User: The target is a phage protein with this sequence: MAYIKFGNYEPERETITTDLLDGTDMQHLYLFANGYGASVVQNRHSYGHNDGLYELMVLKDAVPCYDTPITNDVIGYLTADEVTEYLKQIEKLPDLQKEKITWNKSE

The starting minibinder is: SPRARERNTPEDRRRRELRKQRREPLRELQGSPDPRDKERARAIYADVAAQGYSPSSAPAPVLQEILDRLQAAVAASRARQ

Co-folded model of the target and the binder:
């Protein structure tokens, strides 16, 4: 069960680090059946950290992807609801290479 | 837009440059007909995630290590051709 939830999405991996002086850092990794995914973070290096906002990077085959209509770079300053909306968009991206689905699910 | 609120410390500029530099080596590995090249790229980023780092918001030395490992993987891929 995830410590932090964006809509109904369950991350493939959640990493939470809490420091009394620096607060809580989080990362979620998402992997969807279409071969796309996301890295969602809030840490001292992420955009919007001081305002409780999140940063999202689109992944393809579990590595950064810059080639989607969603973004060509990292997206910062996101509220939790905005993260959820981007996760919906990423999950709906077309899978142009169906054979990769089987490959990616073996992770 | 995310760029309207970008921080501009020297560390932030270095991190942006490192993210830019890794795009080409990563594309080369992902476009390779050899599945070992995609697997190597995935392993590099899996190690980053296992340490709790984001591929974009990690300290500059971590982003530099990603770049170095991607470049080494590209060199290994080219040597096999």
């Amino acid at each position: 069960m995830a410590y932090i939830k964006f809509g109904n999405y369950e991350p493939e991996r959640e990493t939470i680090t809490t420091d009394l002086l620096d607060g809580t850092d989080m990362q979620h990794l998402y992997l969807f059946a279409n071969g796309y995914g996301a890295s969602v973070v809030q840490n001292r290096h992420s955009y919007g950290h001081n305002d409780g906002l999140y940063e999202l990077m689109v992944l393809k085959d579990a590595v950064p992807c810059y080639d989607t209509p969603i973004t060509n770079d990292v997206i910062g300053y996101l509220t939790a609801d905005e993260v959820t909306e981007y996760l919906k968009q990423i999950e709906k991206l077309p899978d142009l290479q169906k054979e990769k689905i089987t490959w990616n699910k073996s992770e | 837009s995310p760029r309207a609120r970008e921080r501009n410390t020297p560390e932030d500029r270095r991190r942006r440059e490192l993210r830019k530099q890794r795009r080409e080596p990563l594309r080369e590995l992902q476009g390779s007909p050899d599945p070992r090249d995609k697997e190597r790229a995935r392993a590099i980023y899996a190690d980053v995630a296992a340490q709790g780092y984001s591929p974009s918001s990690a300290p500059a030395p971590v982003l530099q290590e990603i770049l170095d490992r991607l470049q080494a993987a590209v060199a290994a891929s080219r040597a096999r051709q």

All structures and outcomes here are computed predictions, untested by experiment.

What does E to Q at binder position 6 do?

Model: E6, in the binder's opening loop, grazes target Y47 and Y77. Predicted affinity is essentially unchanged, so the starting design stays. Q6 rests against Y47, and removing the charge seems to matter little on its own.

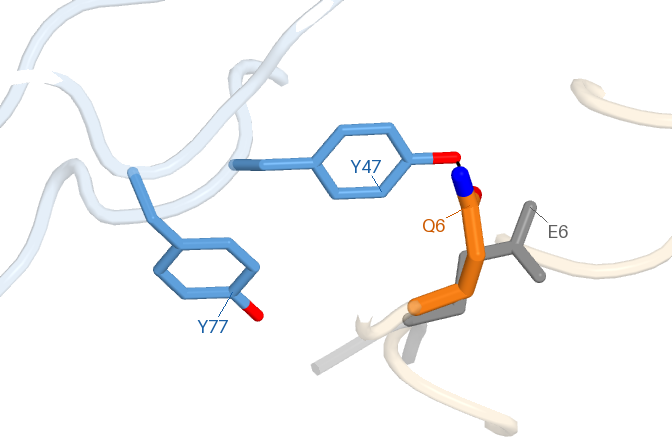
E to Q at position 6 near target Y47 and Y77, with the old side chain gray, the new one orange and target residues blue. The close-ups each come from a single predicted structure, whose polar contacts are dashed; the text counts only contacts that most of the models share.

User: What about R to V at position 19?

Model: R19, on the binder's first helix, hydrogen-bonds to target Y47. Predicted affinity is lower, and R19 stays. The mutant has no reliable placement on the target; valine may lack the reach and polar tip needed here.

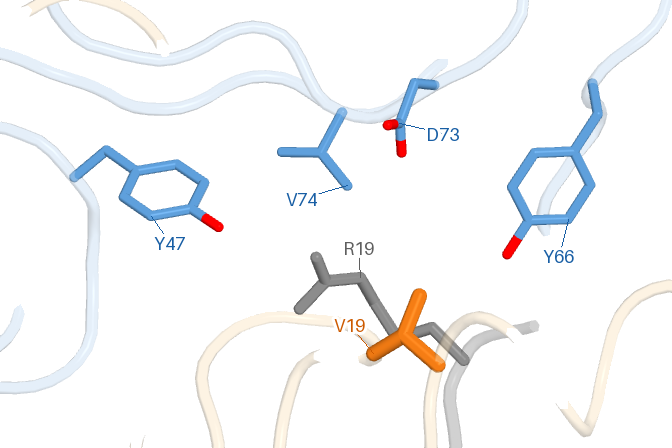
R to V at position 19, with target Y47, Y66, D73 and V74.

User: And P to A at position 2?

Model: P2, in the opening loop, lies against target I75. The mutant comes out level in the prediction and is not kept. A2 only brushes target Y77, suggesting that the proline contact is dispensable.

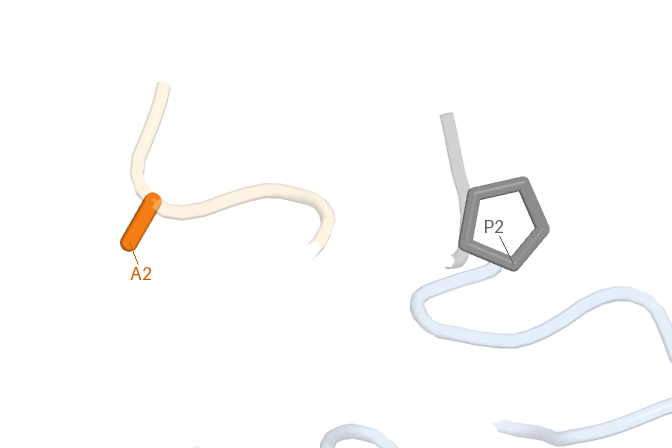
P to A at position 2, with the old binder overlaid on the new pose and no target residue close enough to draw.

User: How does Y to T at position 45 fare?

Model: Y45, on the binder's second helix, sits against target V63 and P64. The replacement is predicted to diminish binding sharply and is dropped. No dependable pose emerges, perhaps because threonine is too small to cover this nonpolar patch.

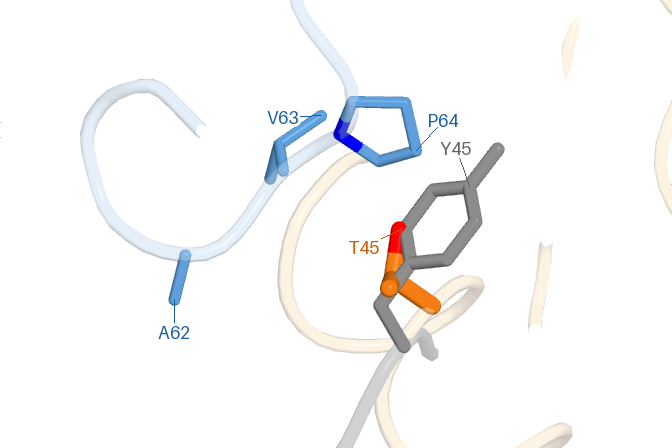
Y to T at position 45, with target A62, V63 and P64.

User: What if E to Q at position 6 comes with A to S at position 58?

Model: E6 skims target Y47 and Y77, while A58, in the loop after the second helix, skims target H45. Predicted affinity is higher, making this the best design so far.

Q6 has no stable contact, and S58 still only grazes H45. Elsewhere, binder R19 trades its hydrogen bond to target Y47 for a salt bridge with target D73, which binder R23 gives up. Binder P55 and S56 settle against target M57. The benefit may be indirect, and since Q6 alone was neutral, it probably comes from S58 or the pairing.

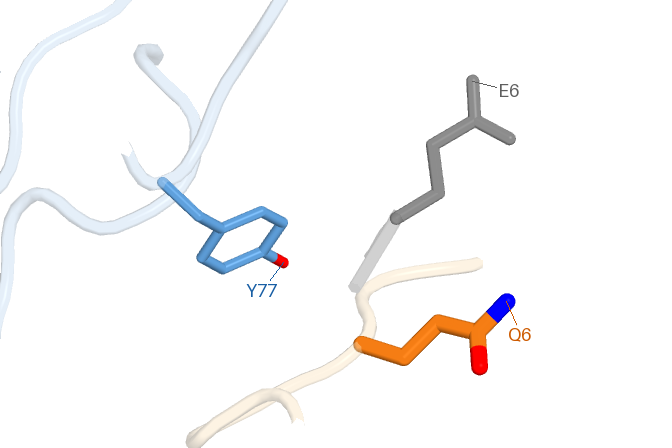
E to Q at position 6 near target Y77, with the old binder overlaid on the new pose.

User: What about R to Q at position 15 with R to G at position 16?

Model: On the first helix, R15 lies against target H45 and hydrogen-bonds to it, while R16 brushes target Y47. The pair comes out behind in the prediction and is discarded. Q15 hardly reaches H45, and G16 has no lasting contact. Either the weakened H45 contact or glycine's tendency to loosen helices could be responsible.

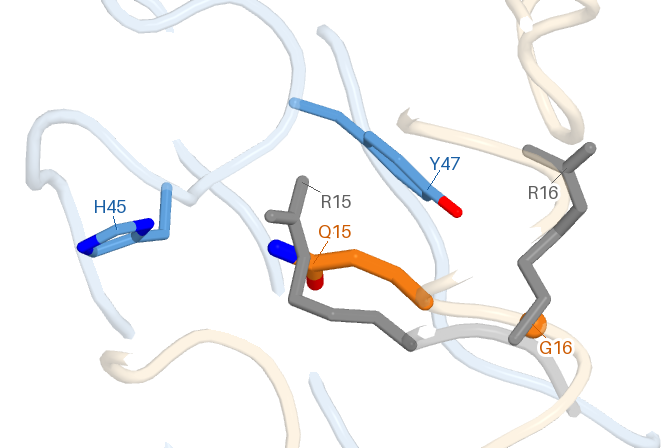
R to Q at position 15 and R to G at position 16, with target H45 and Y47.

User: And Y to I at position 45?

Model: Y45 covers target V63 and P64. Predicted affinity is lower, so tyrosine stays. I45 touches the same pair, but binder R15 loses its hydrogen bond to target H45 amid other changes. Taken with the threonine result, this suggests that a broad ring suits the patch better than a smaller, branched side chain.

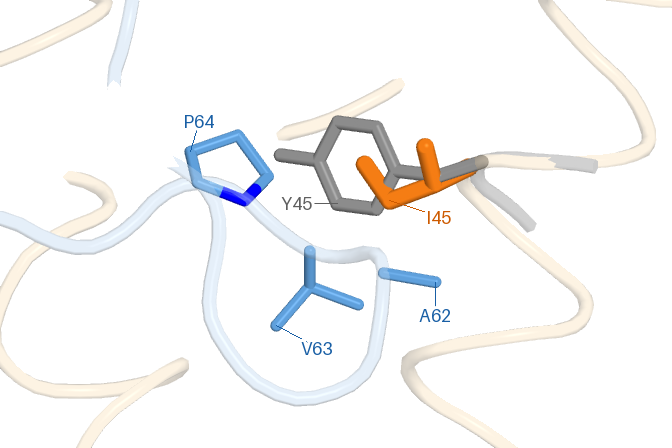
Y to I at position 45, with target A62, V63 and P64.

User: What does S to A at position 57 do?

Model: Binder loop residue S57 nestles against target H45 and S46, hydrogen-bonding to target E55 and, through its backbone, to target N43. The replacement is predicted to boost binding greatly and gives the best design so far.

A57 keeps these contacts except the E55 bond, and binder K38 gains a salt bridge with target D61. A hydroxyl must shed water to enter an interface, and this one's hydrogen bond may not repay that cost.

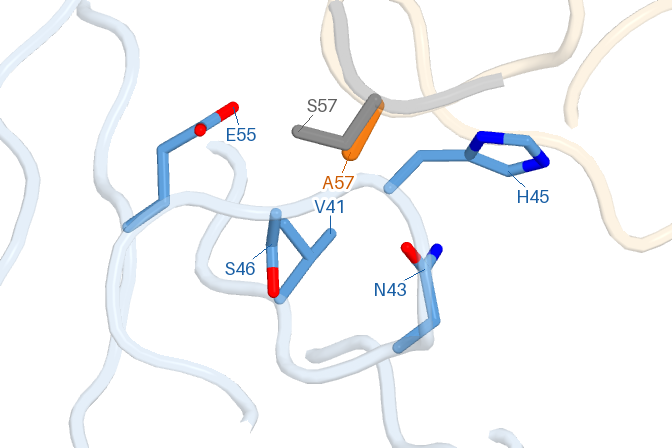
S to A at position 57, with target V41, N43, H45, S46 and E55.

User: How about Q to M at position 30?

Model: Q30, on the first helix, leans on target V63. Predicted affinity holds steady, and Q30 is retained. M30 makes the same contact, so either side chain apparently supplies enough nonpolar surface.

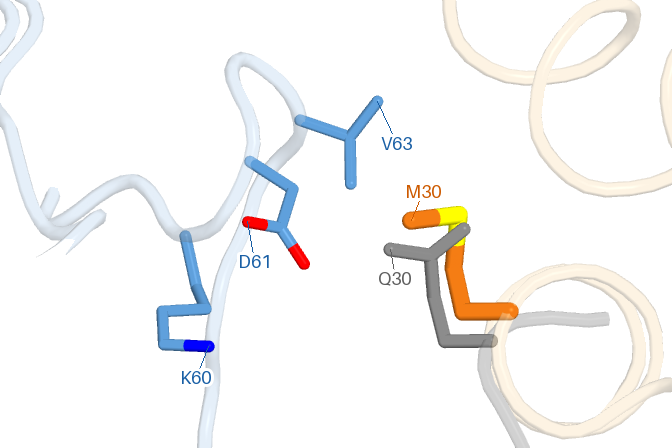
Q to M at position 30, with target K60, D61 and V63.

User: And R to L at position 15?

Model: R15 rests on target H45 and hydrogen-bonds to its backbone. The mutant comes out far behind in the prediction and is set aside. L15 scarcely touches H45, and its side chain cannot form that bond. This single replacement suggests that arginine's length and hydrogen-bond donors matter here.

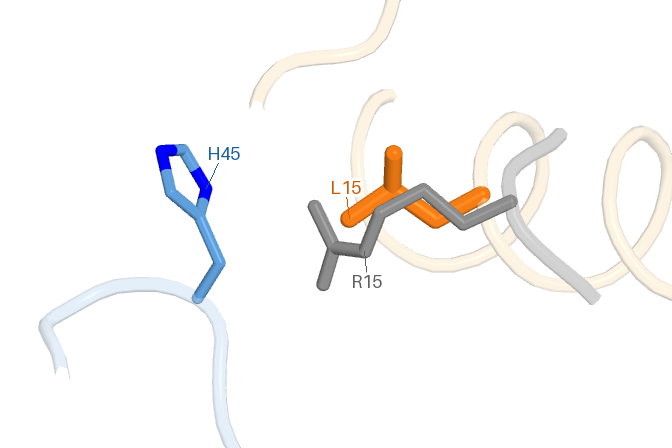
R to L at position 15, with target H45.

User: What happens with L to M at position 26, K to R at 38, R to E at 42 and A to R at 50?

Model: L26, on the first helix, contacts target V63 and P64. On the second, K38 pairs with target D61, R42 meets target A62, and A50 grazes target R13. Predicted affinity is much lower, and none is kept. With no trustworthy pose, the cause is unclear, though placing glutamate near the acidic D61 could contribute.

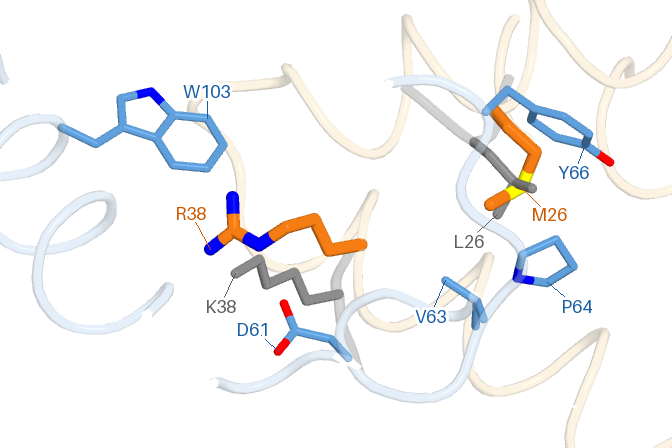
L to M at position 26 and K to R at position 38, with target D61, V63, P64, Y66 and W103.

User: What about P to A at position 2 with S to T at position 56?

Model: P2 now only skims target Y77. Loop residue S56 hydrogen-bonds to target E55 and touches target M57. Together the replacements are predicted to diminish binding greatly, so both are dropped.

A2 has no stable contact. T56 keeps serine's partners and adds target V74, but binder R19 and R22 lose hydrogen bonds to target Y66, and binder P55 leaves M57. Since A2 was neutral earlier, threonine's extra methyl may be nudging the interface out of place.

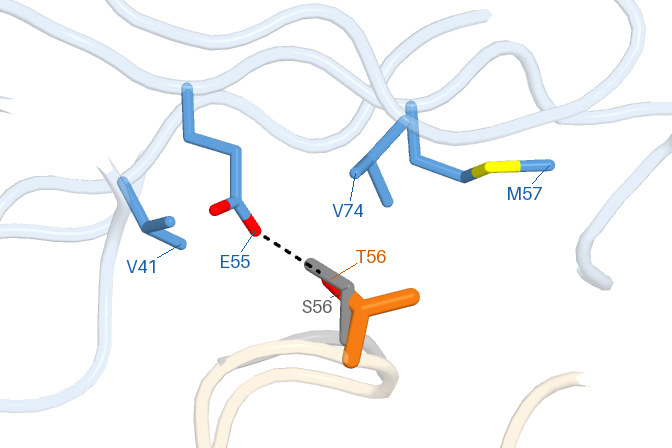
S to T at position 56, with target V41, E55, M57 and V74.

User: And Q to K at position 6, E to K at 11, R to I at 16 and L to F at 26?

Model: Q6 rests on target Y47, E11 and R16 brush target H45 and Y47 respectively, and L26 meets target V63 and P64. This mutant falls far behind in the prediction and is not kept. Its placement is uncertain. Both mutants that replace L26 fare poorly, hinting at a snug fit there, but neither isolates that position.

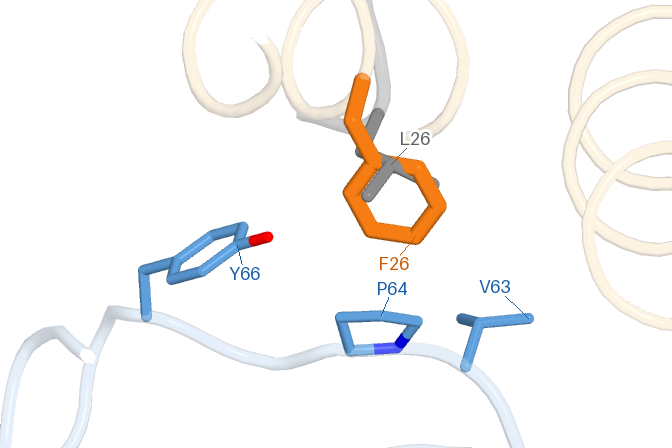
L to F at position 26, with target V63, P64 and Y66.

User: How does A to E at position 49 do with S to T at position 56?

Model: A49, on the second helix, lightly touches target R13 and L29, while S56 engages target E55 and M57. Predicted affinity is far lower, so the best design so far stands.

E49 forms a salt bridge with target R13, and T56 adds target V74. Again the binder loses the two hydrogen bonds to target Y66 and its P55 contact with M57. The repetition points toward T56 fitting poorly in this setting.

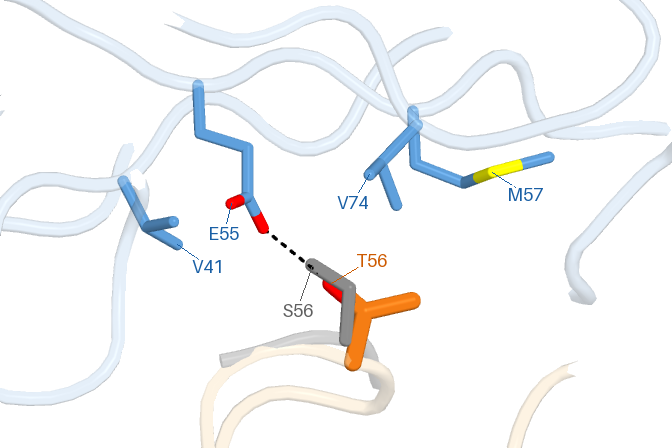
S to T at position 56, with target V41, E55, M57 and V74.

User: What about R to G at position 7, R to I at 22, S to T at 56 and L to Y at 63?

Model: Loop residue R7 grazes target Y47, and R22, on the first helix, lies against target Y66 and hydrogen-bonds to it. S56 engages target E55 and M57, while L63, on the third helix, has no steady contact. The combination comes out ahead in the prediction and becomes the best design so far.

G7 skims target Y47 and Y77, I22 hardly reaches Y66, and Y63 finds no lasting partner. T56 stays on M57 but now hydrogen-bonds to target S39. Binder P2 meets target D73, and binder R5 settles on target I75 and forms a backbone-to-backbone hydrogen bond with target G76. Glycine may free the opening loop to lie there, although no replacement can be credited individually. The effect of T56 seems to depend on its company.

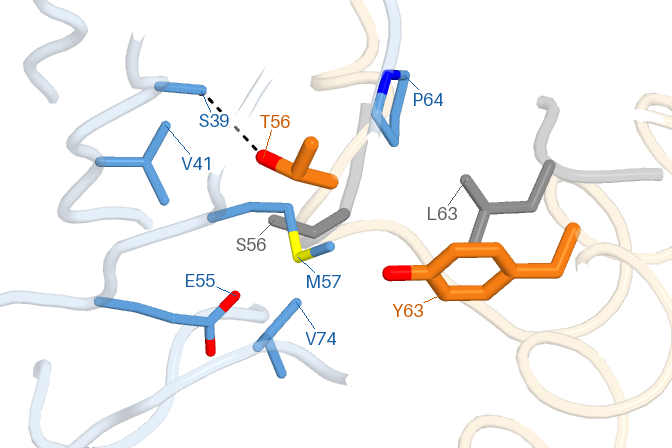
S to T at position 56 and L to Y at position 63, with target S39, V41, E55, M57, P64 and V74.

User: And R to Y at position 15 with R to L at position 23?

Model: Along the first helix, R15 touches target Y47 and hydrogen-bonds to the backbone of target H45. R23 does likewise with target Y66 and the backbone of target N72. Predicted affinity is much lower, and both arginines stay. No reliable pose is found; losing two anchors on the target's backbone is a plausible cause.

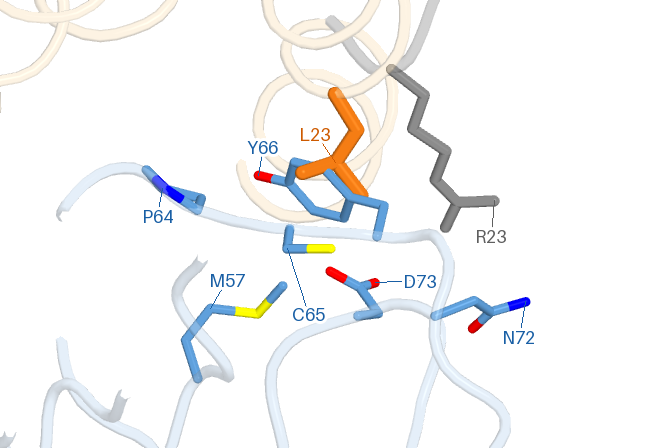
R to L at position 23, overlaid on the earlier design's pose, with target M57, P64, C65, Y66, N72 and D73.

User: What does R to Y at position 19 do?

Model: R19 forms a salt bridge with target D73 and rests on target V74. Tyrosine is predicted to diminish binding steeply and is rejected. Y19 instead leans on target Y66 and hydrogen-bonds to it. The pose shifts, and binder P2 and R5 lose their recently gained contacts. Arginine's charge and reach probably help hold the binder in register.

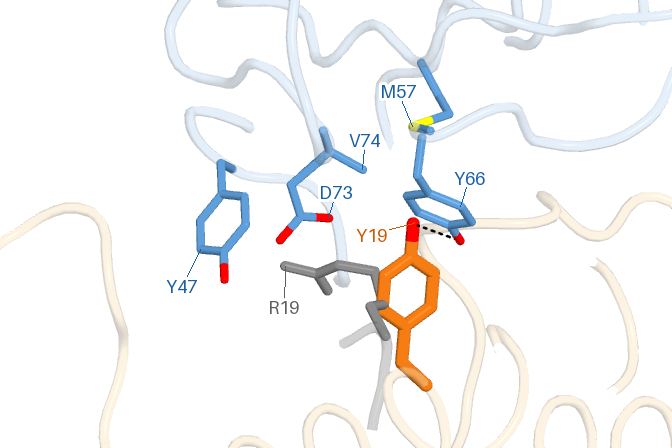
R to Y at position 19, with target Y47, M57, Y66, D73 and V74.

User: How about A to N at position 57?

Model: A57 sits against target S46, its backbone hydrogen-bonded to target N43. The mutant comes out far behind in the prediction, so alanine stays. N57 contacts target H45, S46 and E55, hydrogen-bonding to E55 and the H45 backbone, while binder P2, Q6 and R15 each lose a contact. As with serine, burying a polar group may cost more than it returns, and the added bulk may disturb the fit.

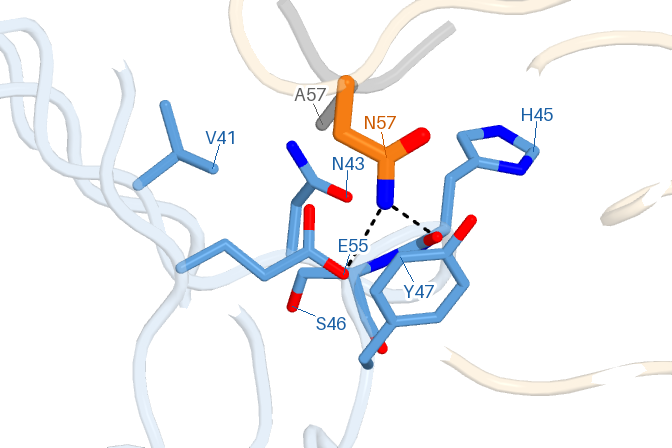
A to N at position 57, with target V41, N43, H45, S46, Y47 and E55.

User: Which design is best overall?

Model: It carries E to Q at position 6, R to G at 7, R to I at 22, S to T at 56, S to A at 57, A to S at 58 and L to Y at 63. Its predicted affinity is far higher than the starting design's, and its interface is modelled with confidence.

Its sequence is: SPRARQGNTPEDRRRRELRKQIREPLRELQGSPDPRDKERARAIYADVAAQGYSPTASPAPVYQEILDRLQAAVAASRARQ

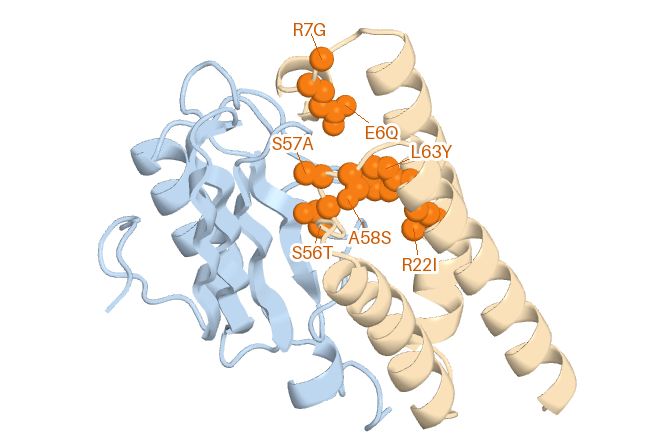
The whole final complex, with the target pale blue, the binder pale orange and side chains that differ from the start as orange spheres.

User: What does this target want from a binder?

Model: The predictions favor long, positively charged side chains along the first helix: R15 for target H45 and Y47, and R19 for target D73 and V74. Binder R23 reaches target Y66 and N72, while binder R27 and K38 pair with target D67 and D61, though none of these three is tested alone.

They also favor a broad aromatic residue at binder position 45, covering target V63 and P64, and a small nonpolar one at 57, beside target S46. Binder L26 is tentatively worth keeping, whereas positions 2, 6 and 30 tolerate the single replacements tried. T56 appears in a favored design only alongside G7, I22 and Y63, with the opening loop lying along target D73 to Y77.

The predictions argue against uncharged replacements at 15 and 19, smaller branched residues at 45, and polar side chains at 57, even when these add hydrogen bonds.